# Reading a Binder Interface on a Family 13 Carbohydrate-Binding Module

The target is a carbohydrate-binding module family 13 protein from the fungus Sphaerobolus stellatus; the sequence here may be one domain of it. Family 13 modules typically adopt a beta-trefoil fold.

Target sequence: MSLQPGTYNIINAKSGTALDLNDSEIDPIAGHPSHGGESQKWCLEQIFASQWTIRNVQSGGYLHVEGNEDGTSVTLSDVPFGWDIKPEQADPNEVRIYIPDTSTPINVDLADFGSTTSGTPVVIFKKWDGKNQIWRLQQVEI

The site combines grease and charge. Phe113, Phe125 and Trp128 of the target offer aromatic surface. Around them lie the acidic Asp27, Asp70, Asp112 and Asp129 and the basic Lys14 and Lys126. Most of these residues sit in loops, while Gly71, Phe125 and Lys126 lie in strands.

The binder is a 63-residue minibinder.

Starting design: MTKKEKLKKFVLKHSPNLTEEEFEDFYNGLSKDLPLEMMFDEVKKAKGGKDIELDEEDEELEK

Here is the predicted structure of the unmutated complex.
Amino acid sequence: MSLQPGTYNIINAKSGTALDLNDSEIDPIAGHPSHGGESQKWCLEQIFASQWTIRNVQSGGYLHVEGNEDGTSVTLSDVPFGWDIKPEQADPNEVRIYIPDTSTPINVDLADFGSTTSGTPVVIFKKWDGKNQIWRLQQVEI
Amino acid sequence: MTKKEKLKKFVLKHSPNLTEEEFEDFYNGLSKDLPLEMMFDEVKKAKGGKDIELDEEDEELEK
């Protein structure tokens, strides 16, 4: 069973909030309460094997990151970024989103241990067993 | 107090909805050789940067 290309809401497994655009230049991607708007819709397109681009439907920008230090903010860019998306367990739609080809696993993380607070930054952080690093992909109609 | 106990007190104070089990999982993901100061730095990074208001108790724990 494998992840399919398409448009998704991306919901944090700890908080239940959605990956969303944020009104901040410092932390441009954050968790916000799910509302079904286009800023919470992400187009997943397969590049190669487990590597995918993740593009925001509202902005047209790609989920991106510069660097690999813990706490680095995830951003948007016109330049595509290949994320290594892998299932956490059996469900192909419950995943971790990794930076590819790192010596130790680094993945997308809802900060503050997955706080439900609207505007909580989305960052990269070394992998640990936190549910705030697990994302549920819910396919939606465009 | 041990390094683990100091870290636990700091984390649960500033993230009160985190369960002890979740703290254990976080702690188990850290290098056990990490100096206490660096463990505190990892928690601060995990909380989304530098927005924690530290008090005297926090500063004593970090020592």
């Amino acid at each position: 069973m494998s992840l399919q290309p398409g448009t998704y809401n991306i919901i944090n497994a700890k908080s239940g909030t959605a990956l969303d655009l944020n009104d901040s230049e410092i932390d441009p991607i954050a968790g916000h309460p799910s509302h079904g708007g286009e800023s919470q819709k992400w187009c997943l397109e397969q590049i190669f094997a487990s590597q995918w681009t993740i593009r925001n439907v509202q902005s047209g920008g790609y989920l991106h990151v510069e660097g690999n230090e813990d706490g680095t903010s995830v951003t948007l860019s016109d330049v595509p970024f290949g994320w290594d998306i892998k299932p956490e367990q059996a469900d192909p739609n419950e995943v971790r989103i990794y930076i590819p080809d790192t010596s130790t696993p680094i993945n997308v993380d809802l900060a503050d241990f997955g706080s439900t607070t609207s505007g909580t930054p989305v960052v990269i952080f070394k992998k640990w067993d936190g549910k705030n690093q697990i994302w549920r992909l819910q396919q939606v109609e465009i | 107090m041990t390094k683990k106990e100091k870290l636990k007190k700091f984390v649960l104070k500033h993230s009160p909805n985190l369960t002890e089990e979740e703290f254990e999982d976080f702690y188990n993901g850290l290098s056990k050789d990490l100096p206490l100061e660096m463990m505190f730095d990892e928690v601060k990074k995990a909380k989304g940067g530098k927005d924690i208001e530290l008090d005297e108790e926090d500063e004593e724990l970090e020592k």

In the starting design, the binder's Phe26 (helix 2) reaches all three target aromatics. Val11 (helix 1), Ser15 and Leu18 (the loop after it) and Ala46 (helix 3) gather around Phe113. Each design below is compared with the running best, which changes only when a design is predicted to beat it. The structures and the binding effects are computed, not measured, so plausible as they look, they remain predictions.

## K47Y/G48Q

Lys47 sits near the end of helix 3 and Gly48 in the loop that follows. Does K47Y/G48Q hurt or help the binder's binding to the target?

Prediction: it hurts, by a plain margin, and the starting design remains the running best. Lys47 lies against the target's Asp112 and forms a salt bridge with it. Tyr47 turns to Phe113 instead, and Gln48 gains contact with Gly71. The binder's Ser15 also loses its contacts with Asp112 and Phe113, while Lys50 moves in against Asp112. A likely reason is the lost charge pair, since tyrosine cannot replace lysine's positive charge beside an aspartate.

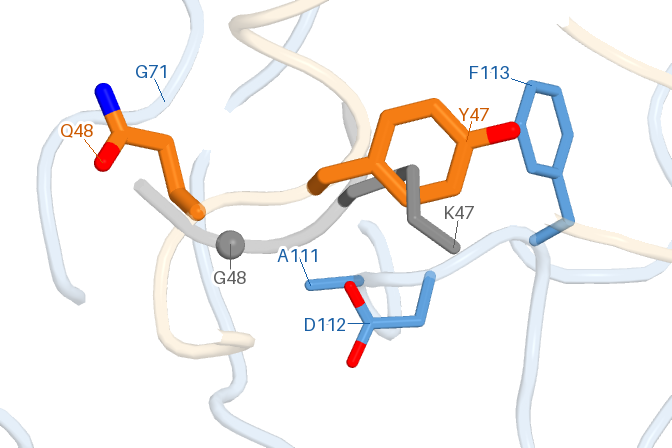
Close-up of K47Y/G48Q with target residues Gly71, Ala111, Asp112 and Phe113; the old side chains are gray, the new ones orange and the target's residues blue. Here and below, any dashes link polar atoms that lie close in one sampled model; only those that persist from model to model count as bonds in the text.

## V11I/S15A

Val11 is in helix 1, and Ser15 is in the loop after it. Claim: the V11I/S15A variant and the running best bind the target about equally. True or false?

Prediction: true, about equally, so neither swap is carried forward. Ile11 keeps Val11's contact with the target's Phe113. Ala15 also stays against Phe113 but gives up Ser15's hydrogen bond to Asp112. The pair's result suggests that this hydrogen bond contributes little, perhaps because the greasy contact with Phe113 survives at both positions.

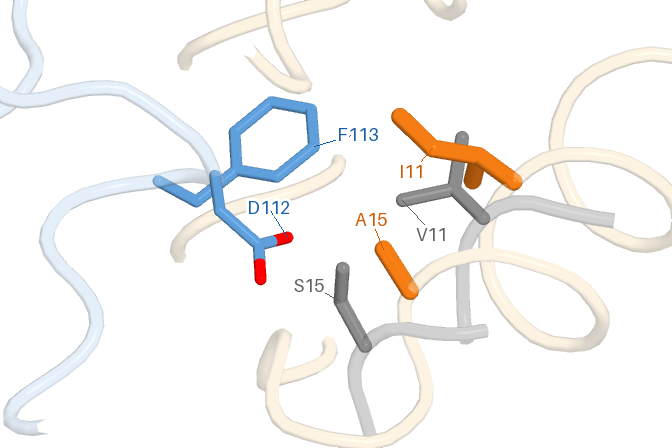
Close-up of V11I/S15A with target residues Asp112 and Phe113.

## D25H/F26Y

These neighbors sit in helix 2, facing the target's aromatic cluster. Classify the D25H/F26Y variant as affinity-enhancing, affinity-reducing, or neutral toward the target.

Prediction: affinity-reducing, by a large margin; the running best stands. His25 keeps Asp25's contacts with Trp128 and Asp129 and removes a negative charge that sat close to Asp129. Tyr26 holds on to Phe113 and Trp128 but loses Phe125. Elsewhere, Lys45 gains a salt bridge with the target's Glu69. The added hydroxyl may sit poorly among the aromatics, though the two swaps are not separated.

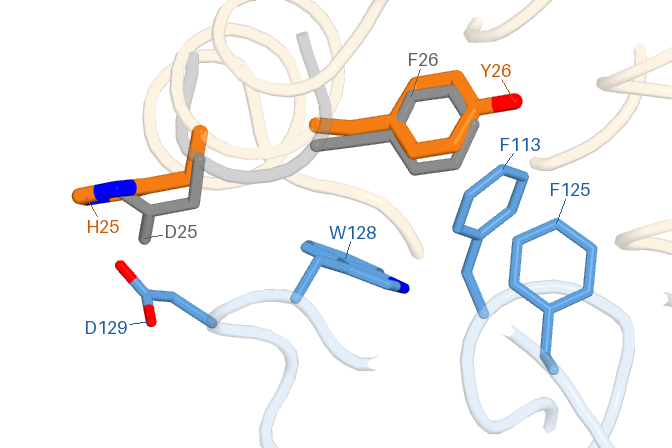
Close-up of D25H/F26Y with target residues Phe113, Phe125, Trp128 and Asp129.

## S15T/L18R/A46G

Two of these swaps fall in the loop after helix 1, and the third is in helix 3. True or false: the S15T/L18R/A46G variant binds the target less tightly than the running best does.

Prediction: true, it binds far less tightly, and the running best is kept. Before the swaps, Ser15, Leu18 and Ala46 all touch the target's Phe113. Ala46 also reaches Phe125 and shares a backbone-to-backbone hydrogen bond with Asp112. Afterward the model finds no placement it trusts, so no new contacts can be read. One plausible cause is L18R, which puts a charge where a greasy side chain met an aromatic ring.

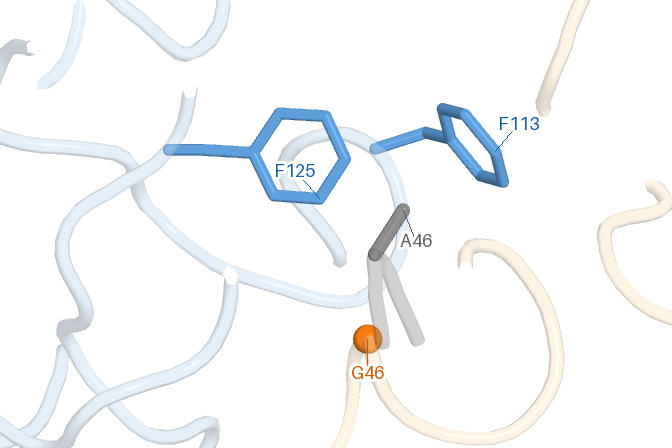
Close-up of A46G, with the variant laid onto the earlier design's pose, and target residues Phe113 and Phe125.

## E22R/F26N/L30I

Glu22 and Phe26 share helix 2, and Leu30 follows in a loop. Would swapping the running best for the E22R/F26N/L30I variant improve our hit against the target?

Prediction: no, it is a large setback, and none of the swaps is kept. Glu22 starts out in a salt bridge with the target's Lys14, Phe26 touches Phe113, Phe125 and Trp128, and Leu30 makes only slight contact with Lys126. The variant has no reliable modelled placement. Polar Asn26 is a poor substitute for an aromatic ring at the center of an aromatic cluster, which may explain much of the loss, but the design does not isolate it.

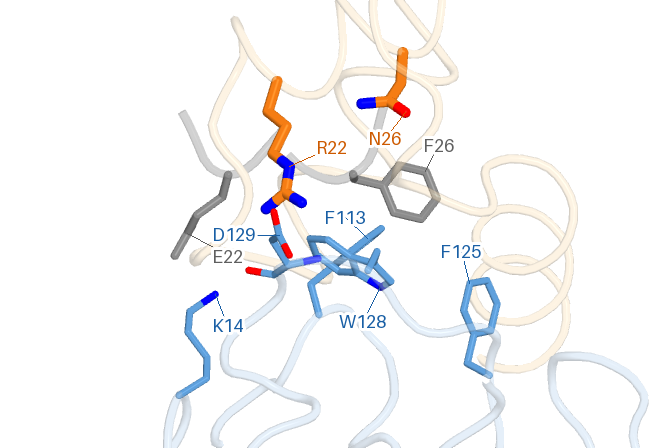
Close-up of E22R/F26N, with the variant laid onto the earlier design's pose, and target residues Lys14, Phe113, Phe125, Trp128 and Asp129.

## M38Y/A46P

Both positions are in helix 3. Is binding to the target preserved, improved, or reduced following M38Y/A46P?

Prediction: reduced, and by a lot; the running best does not change. Met38 has no lasting contact with the target to lose. Ala46 does, through Phe113, Phe125 and the backbone hydrogen bond with Asp112. Again the model cannot place the binder with confidence. Proline restricts the backbone, so it may disturb the helix just where the backbone meets the target, although M38Y could contribute too.

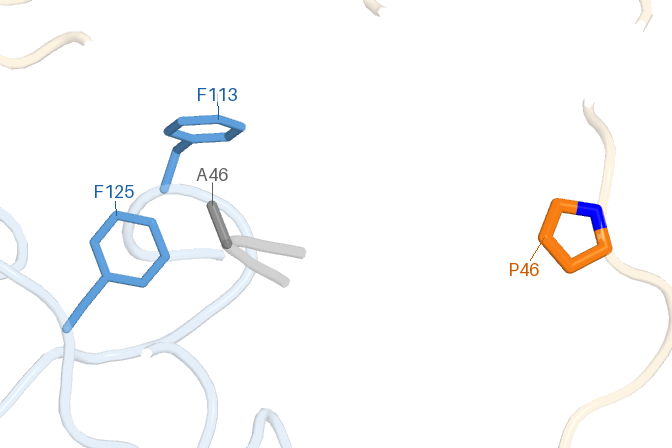
Close-up of A46P, with the variant laid onto the earlier design's pose, and target residues Phe113 and Phe125.

## F26W/A46F

This design enlarges two side chains that share Phe113 and Phe125, one from helix 2 and one from helix 3. Does F26W/A46F hurt or help the binder's binding to the target?

Prediction: it hurts badly, and the running best carries on unchanged. Phe26 and Ala46 both contact the target's Phe113 and Phe125 beforehand, and Phe26 also meets Trp128. With both swaps in place, no dependable pose emerges. Both new side chains remain greasy and aromatic, so size is the likelier problem: the space may not admit the extra bulk.

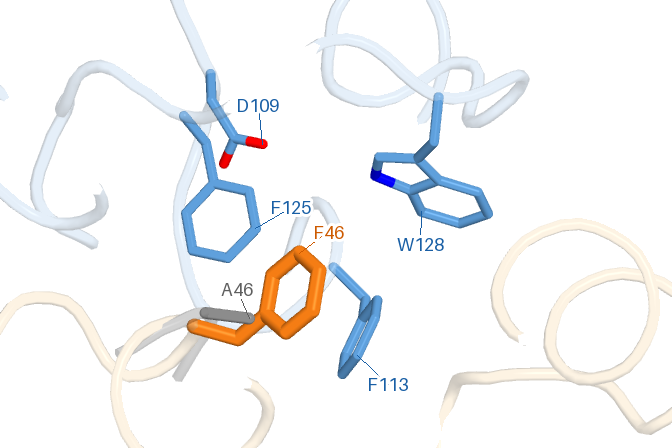
Close-up of F26W/A46F, showing A46F with target residues Asp109, Phe113, Phe125 and Trp128.

## E22Y/D25L/K45Y

Three charged side chains, two in helix 2 and one in helix 3, become uncharged. Claim: the E22Y/D25L/K45Y variant and the running best bind the target about equally. True or false?

Prediction: true, about equally, so the running best is retained. Tyr22 gives up Glu22's salt bridge with the target's Lys14 but spreads over Lys14, Phe113, Trp128 and Gly130. Its side chain also hydrogen-bonds to Asn132 and to the backbone of Lys131 and Asn132. Leu25 keeps the contacts with Trp128 and Asp129, and Tyr45 keeps Asp70 while adding Phe125. The new contacts may simply offset the lost charge pairing.

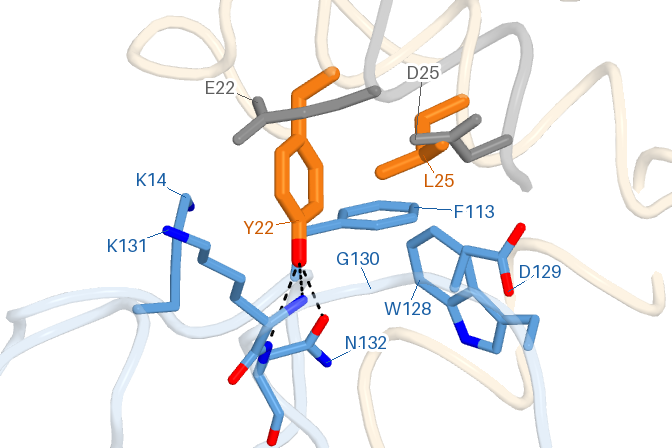
Close-up of E22Y/D25L with target residues Lys14, Phe113, Trp128, Asp129, Gly130, Lys131 and Asn132.

## F26A/L30R

Phe26 sits in helix 2, and Leu30 lies just beyond the helix. Classify the F26A/L30R variant as affinity-enhancing, affinity-reducing, or neutral toward the target.

Prediction: affinity-reducing, strongly so, and the running best stays in place. Phe26 is the binder residue that spans the target's Phe113, Phe125 and Trp128, while Leu30 only grazes Lys126. The variant gives no trustworthy pose. Alanine is far too small to cover the same aromatic surface, a probable reason for the loss, though L30R is not ruled out.

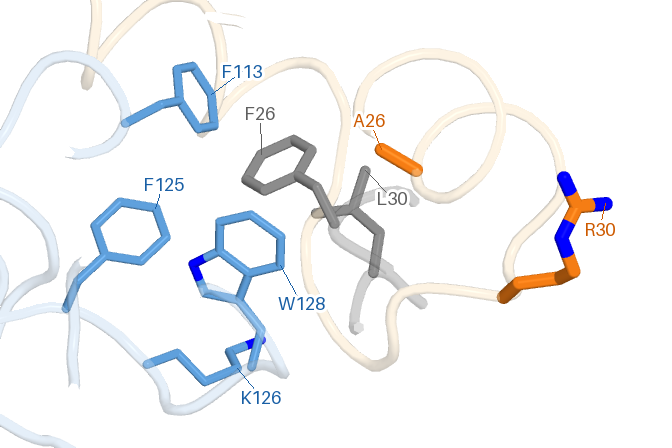
Close-up of F26A/L30R with target residues Phe113, Phe125, Lys126 and Trp128.

## D25A/G29S/E42M

Asp25 and Gly29 are in helix 2, and Glu42 is in helix 3. True or false: the D25A/G29S/E42M variant binds the target less tightly than the running best does.

Prediction: false; it binds more tightly, by a plain margin. All three swaps are carried forward in a new running best. Ala25 still touches the target's Trp128, and the backbone of Ser29 now hydrogen-bonds to Lys126. Met42 gives up Glu42's salt bridge with Lys126 but lies against both Phe125 and Lys126. Glu22 also gains contact with Lys14. A likely gain is the removal of two negative charges, one near Asp129 and one near Asp70, but the three swaps share the credit.

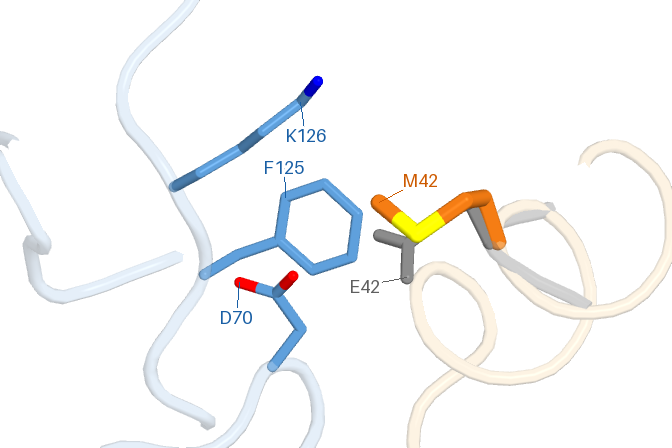
Close-up of E42M with target residues Asp70, Phe125 and Lys126.

## E22D/A46Q

Here one swap shortens an acid in helix 2 and the other lengthens a side chain in helix 3. Would swapping the running best for the E22D/A46Q variant improve our hit against the target?

Prediction: no, it is a large setback, and the new running best is untouched. Asp22 keeps the salt bridge with the target's Lys14 but loses the closer contact along it. Gln46 retains Ala46's contacts with Phe113 and Phe125 and the backbone hydrogen bond with Asp112, and even adds a hydrogen bond to Asp109. The contacts therefore do not account for so large a loss. A bulkier, polar side chain at position 46 may carry a cost that they fail to show.

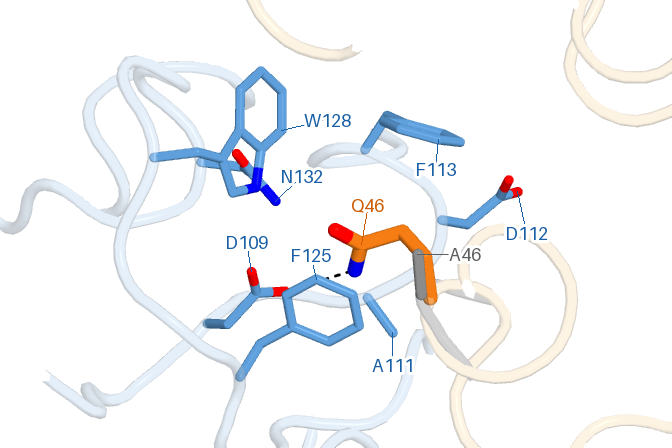
Close-up of A46Q with target residues Asp109, Ala111, Asp112, Phe113, Phe125, Trp128 and Asn132.

## S29E/K45W

Ser29 lies in helix 2 and Lys45 in helix 3. Is binding to the target preserved, improved, or reduced following S29E/K45W?

Prediction: reduced, by a plain margin, so both swaps are dropped. Glu29 touches the target's Trp128, but the backbone hydrogen bond from position 29 to Lys126 disappears. Trp45 keeps Lys45's contact with Asp70. Nearby, Asp33 gains a salt bridge with Lys126, while Glu22 loses contact with Lys14 and Met42 with Lys126. The losses around the two target lysines may outweigh the new salt bridge.

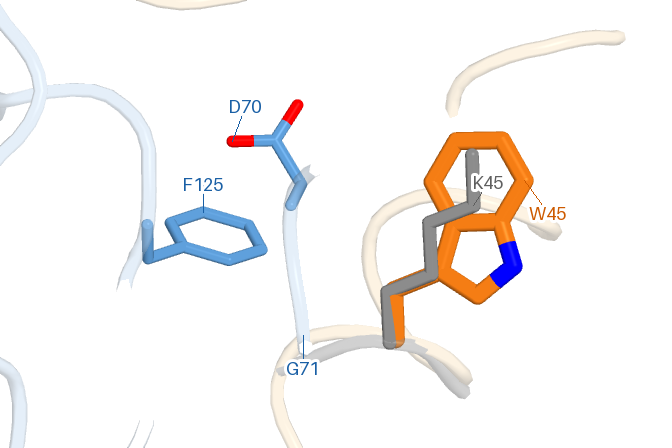
Close-up of K45W with target residues Asp70, Gly71 and Phe125.

## S15D/A25V

Position 15 is in the loop after helix 1, and position 25 is in helix 2. Does S15D/A25V hurt or help the binder's binding to the target?

Prediction: it hurts badly, and the running best is unchanged. Asp15 still touches the target's Phe113, but Ser15's hydrogen bond to Asp112 gives way to two negative charges close together. Val25 keeps Trp128 and adds Asp129. Val11 loses Phe113, and Glu22 loses its contact along Lys14. Charge repulsion at Asp112 is a reasonable suspect, although A25V came along with it.

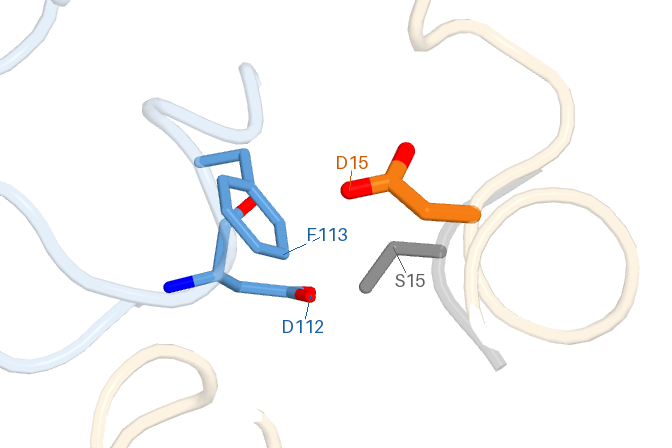
Close-up of S15D with target residues Asp112 and Phe113.

## L18I/D51G

Both residues are in loops, Leu18 before helix 2 and Asp51 after helix 3. Claim: the L18I/D51G variant and the running best bind the target about equally. True or false?

Prediction: false; the variant binds better, by a plain margin, and both swaps join the running best. Ile18 keeps Leu18's contact with the target's Phe113, and position 51 has no lasting contact either before or after. The contacts do not explain the gain, and nothing here separates one swap from the other.

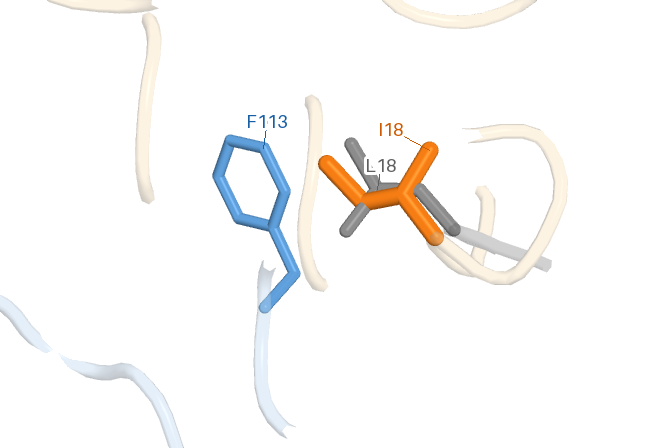
Close-up of L18I with target residue Phe113.

## I18A/E22F/K47H

These swaps touch a loop, helix 2 and helix 3. Classify the I18A/E22F/K47H variant as affinity-enhancing, affinity-reducing, or neutral toward the target.

Prediction: affinity-reducing, by a large margin; the running best keeps its place. Ala18 only just reaches the target's Phe113. Phe22 touches Lys14, Phe113, Trp128, Gly130 and Asn132 but cannot form Glu22's salt bridge with Lys14. His47 still meets Asp112 without the salt bridge Lys47 made, and the backbone hydrogen bond from Ser29 to Lys126 is lost. Two missing charge pairs may cost more than Phe22's wider contact returns.

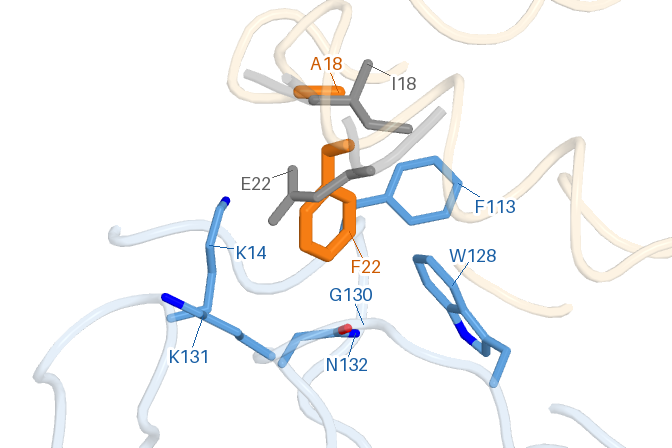
Close-up of I18A/E22F with target residues Lys14, Phe113, Trp128, Gly130, Lys131 and Asn132.

## H14R/A46W

His14 is in helix 1, and Ala46 is in helix 3. True or false: the H14R/A46W variant binds the target less tightly than the running best does.

Prediction: true, it binds far less tightly, and the running best is kept. His14 has only a faint contact with the target's Asp112, whereas Ala46 lies against Phe113 and Phe125 and pairs with Asp112 through the backbone. The variant has no pose the model stands behind. Tryptophan is much larger than alanine and may not fit in this close contact, though H14R is not excluded.

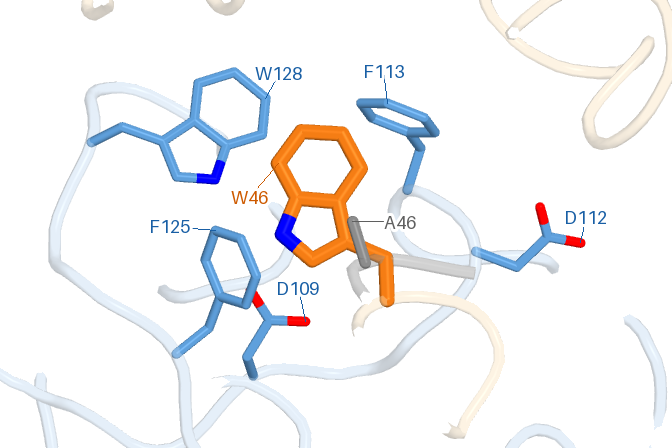
Close-up of A46W with target residues Asp109, Asp112, Phe113, Phe125 and Trp128.

## L12K/E59L

Leu12 is in helix 1 and Glu59 in helix 4. Would swapping the running best for the L12K/E59L variant improve our hit against the target?

Prediction: no, it's a lateral change, and the running best stays. Neither position has a lasting contact with the target, before or after. The simplest inference is that charge changes this far from the interface matter little to binding.

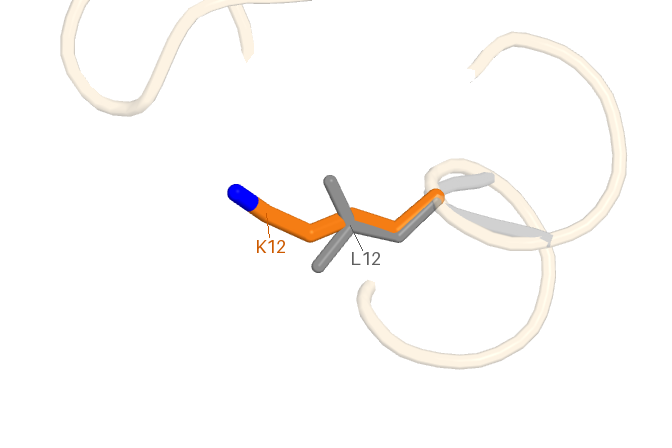
Close-up of L12K, where no target residue is close enough to be drawn.

## A46L/K47R

These adjacent residues lie in helix 3. Is binding to the target preserved, improved, or reduced following A46L/K47R?

Prediction: reduced, by a large margin, and neither swap is kept. Leu46 retains the contacts with the target's Phe113 and Phe125 and the backbone hydrogen bond with Asp112. Arg47 keeps the salt bridge with Asp112 but not the closer packing beside it. That is a small change for so large a loss, so the contacts explain little. Leucine's extra bulk at position 46 may strain the fit.

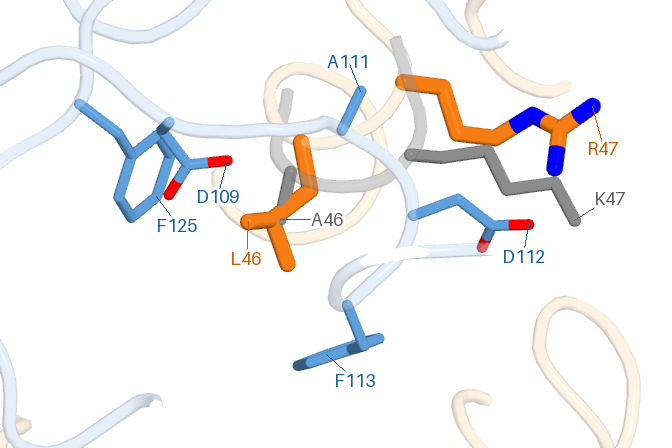
Close-up of A46L/K47R with target residues Asp109, Ala111, Asp112, Phe113 and Phe125.

## F26Y/K45N/A46H

One swap is in helix 2, and two are in helix 3. Does F26Y/K45N/A46H hurt or help the binder's binding to the target?

Prediction: it hurts badly, and the running best is unchanged. Tyr26 still meets the target's Phe113, Phe125 and Trp128. Asn45 has only weak contact with Asp70 and Gly71. His46 adds contacts with Asp109 and Ala111, and its side chain hydrogen-bonds to Asp109 and to the backbone of Phe113. Gly49's backbone also gains a hydrogen bond to Asp27. The richer contacts do not explain the loss, but a larger, polar side chain at position 46 may come at a price.

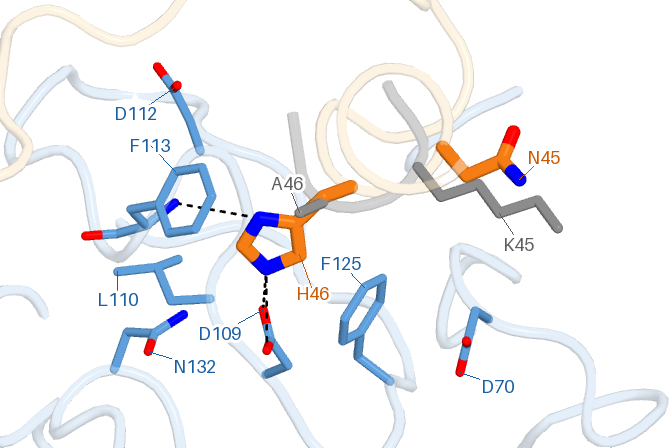
Close-up of K45N/A46H with target residues Asp70, Asp109, Leu110, Asp112, Phe113, Phe125 and Asn132.

## The overall best

The best design overall combines D25A/G29S/E42M with L18I/D51G, and it is predicted to bind better than the starting design.

Final design: MTKKEKLKKFVLKHSPNITEEEFEAFYNSLSKDLPLEMMFDMVKKAKGGKGIELDEEDEELEK

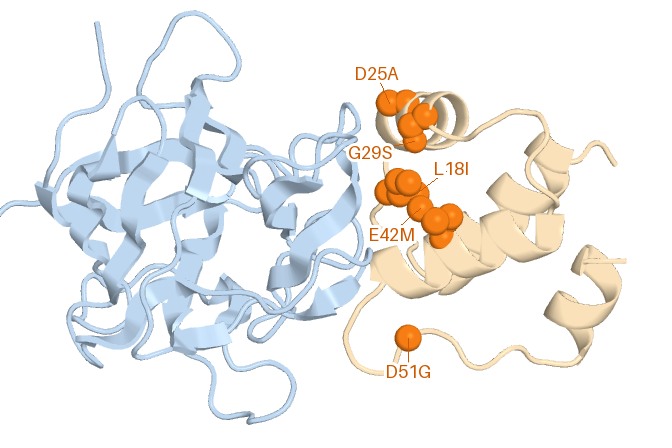
The whole final complex, with the target pale blue, the binder pale orange and the side chains that differ from the start shown as orange spheres.

## What this target wants from a binder

The predictions favor a greasy, closely fitted center with selected charges around it. Phe26 carries that center by covering the target's Phe113, Phe125 and Trp128. Tyrosine, tryptophan, alanine and asparagine there all appear in much weaker designs, always with partner swaps, so keeping phenylalanine is the safer choice.

Position 46 favors alanine. Smaller, larger, polar and proline replacements all come with large predicted losses, even when the visible contacts survive, though none was tried alone. Position 18 wants a branched greasy side chain against Phe113: leucine and isoleucine serve, while designs with arginine or alanine fare badly. Valine or isoleucine suits position 11, and serine or alanine suits position 15, where an added acid near Asp112 is best avoided.

At the rim, Lys47 is worth keeping for its charge pairing with Asp112. Glu22 pairs with Lys14, and tyrosine is the one replacement that held its ground, in company with other swaps. Lysine or tyrosine is tolerated at position 45 beside Asp70. Uncharged side chains at positions 25 and 42 are reasonable near Asp129 and Asp70, with alanine and methionine part of a predicted gain. Serine at position 29 belongs to that same gain, so its own share remains open.

The broader lesson is to match the aromatic center with snug, greasy side chains, to avoid placing acids beside the target's aspartates, and not to assume that more contacts mean stronger predicted binding.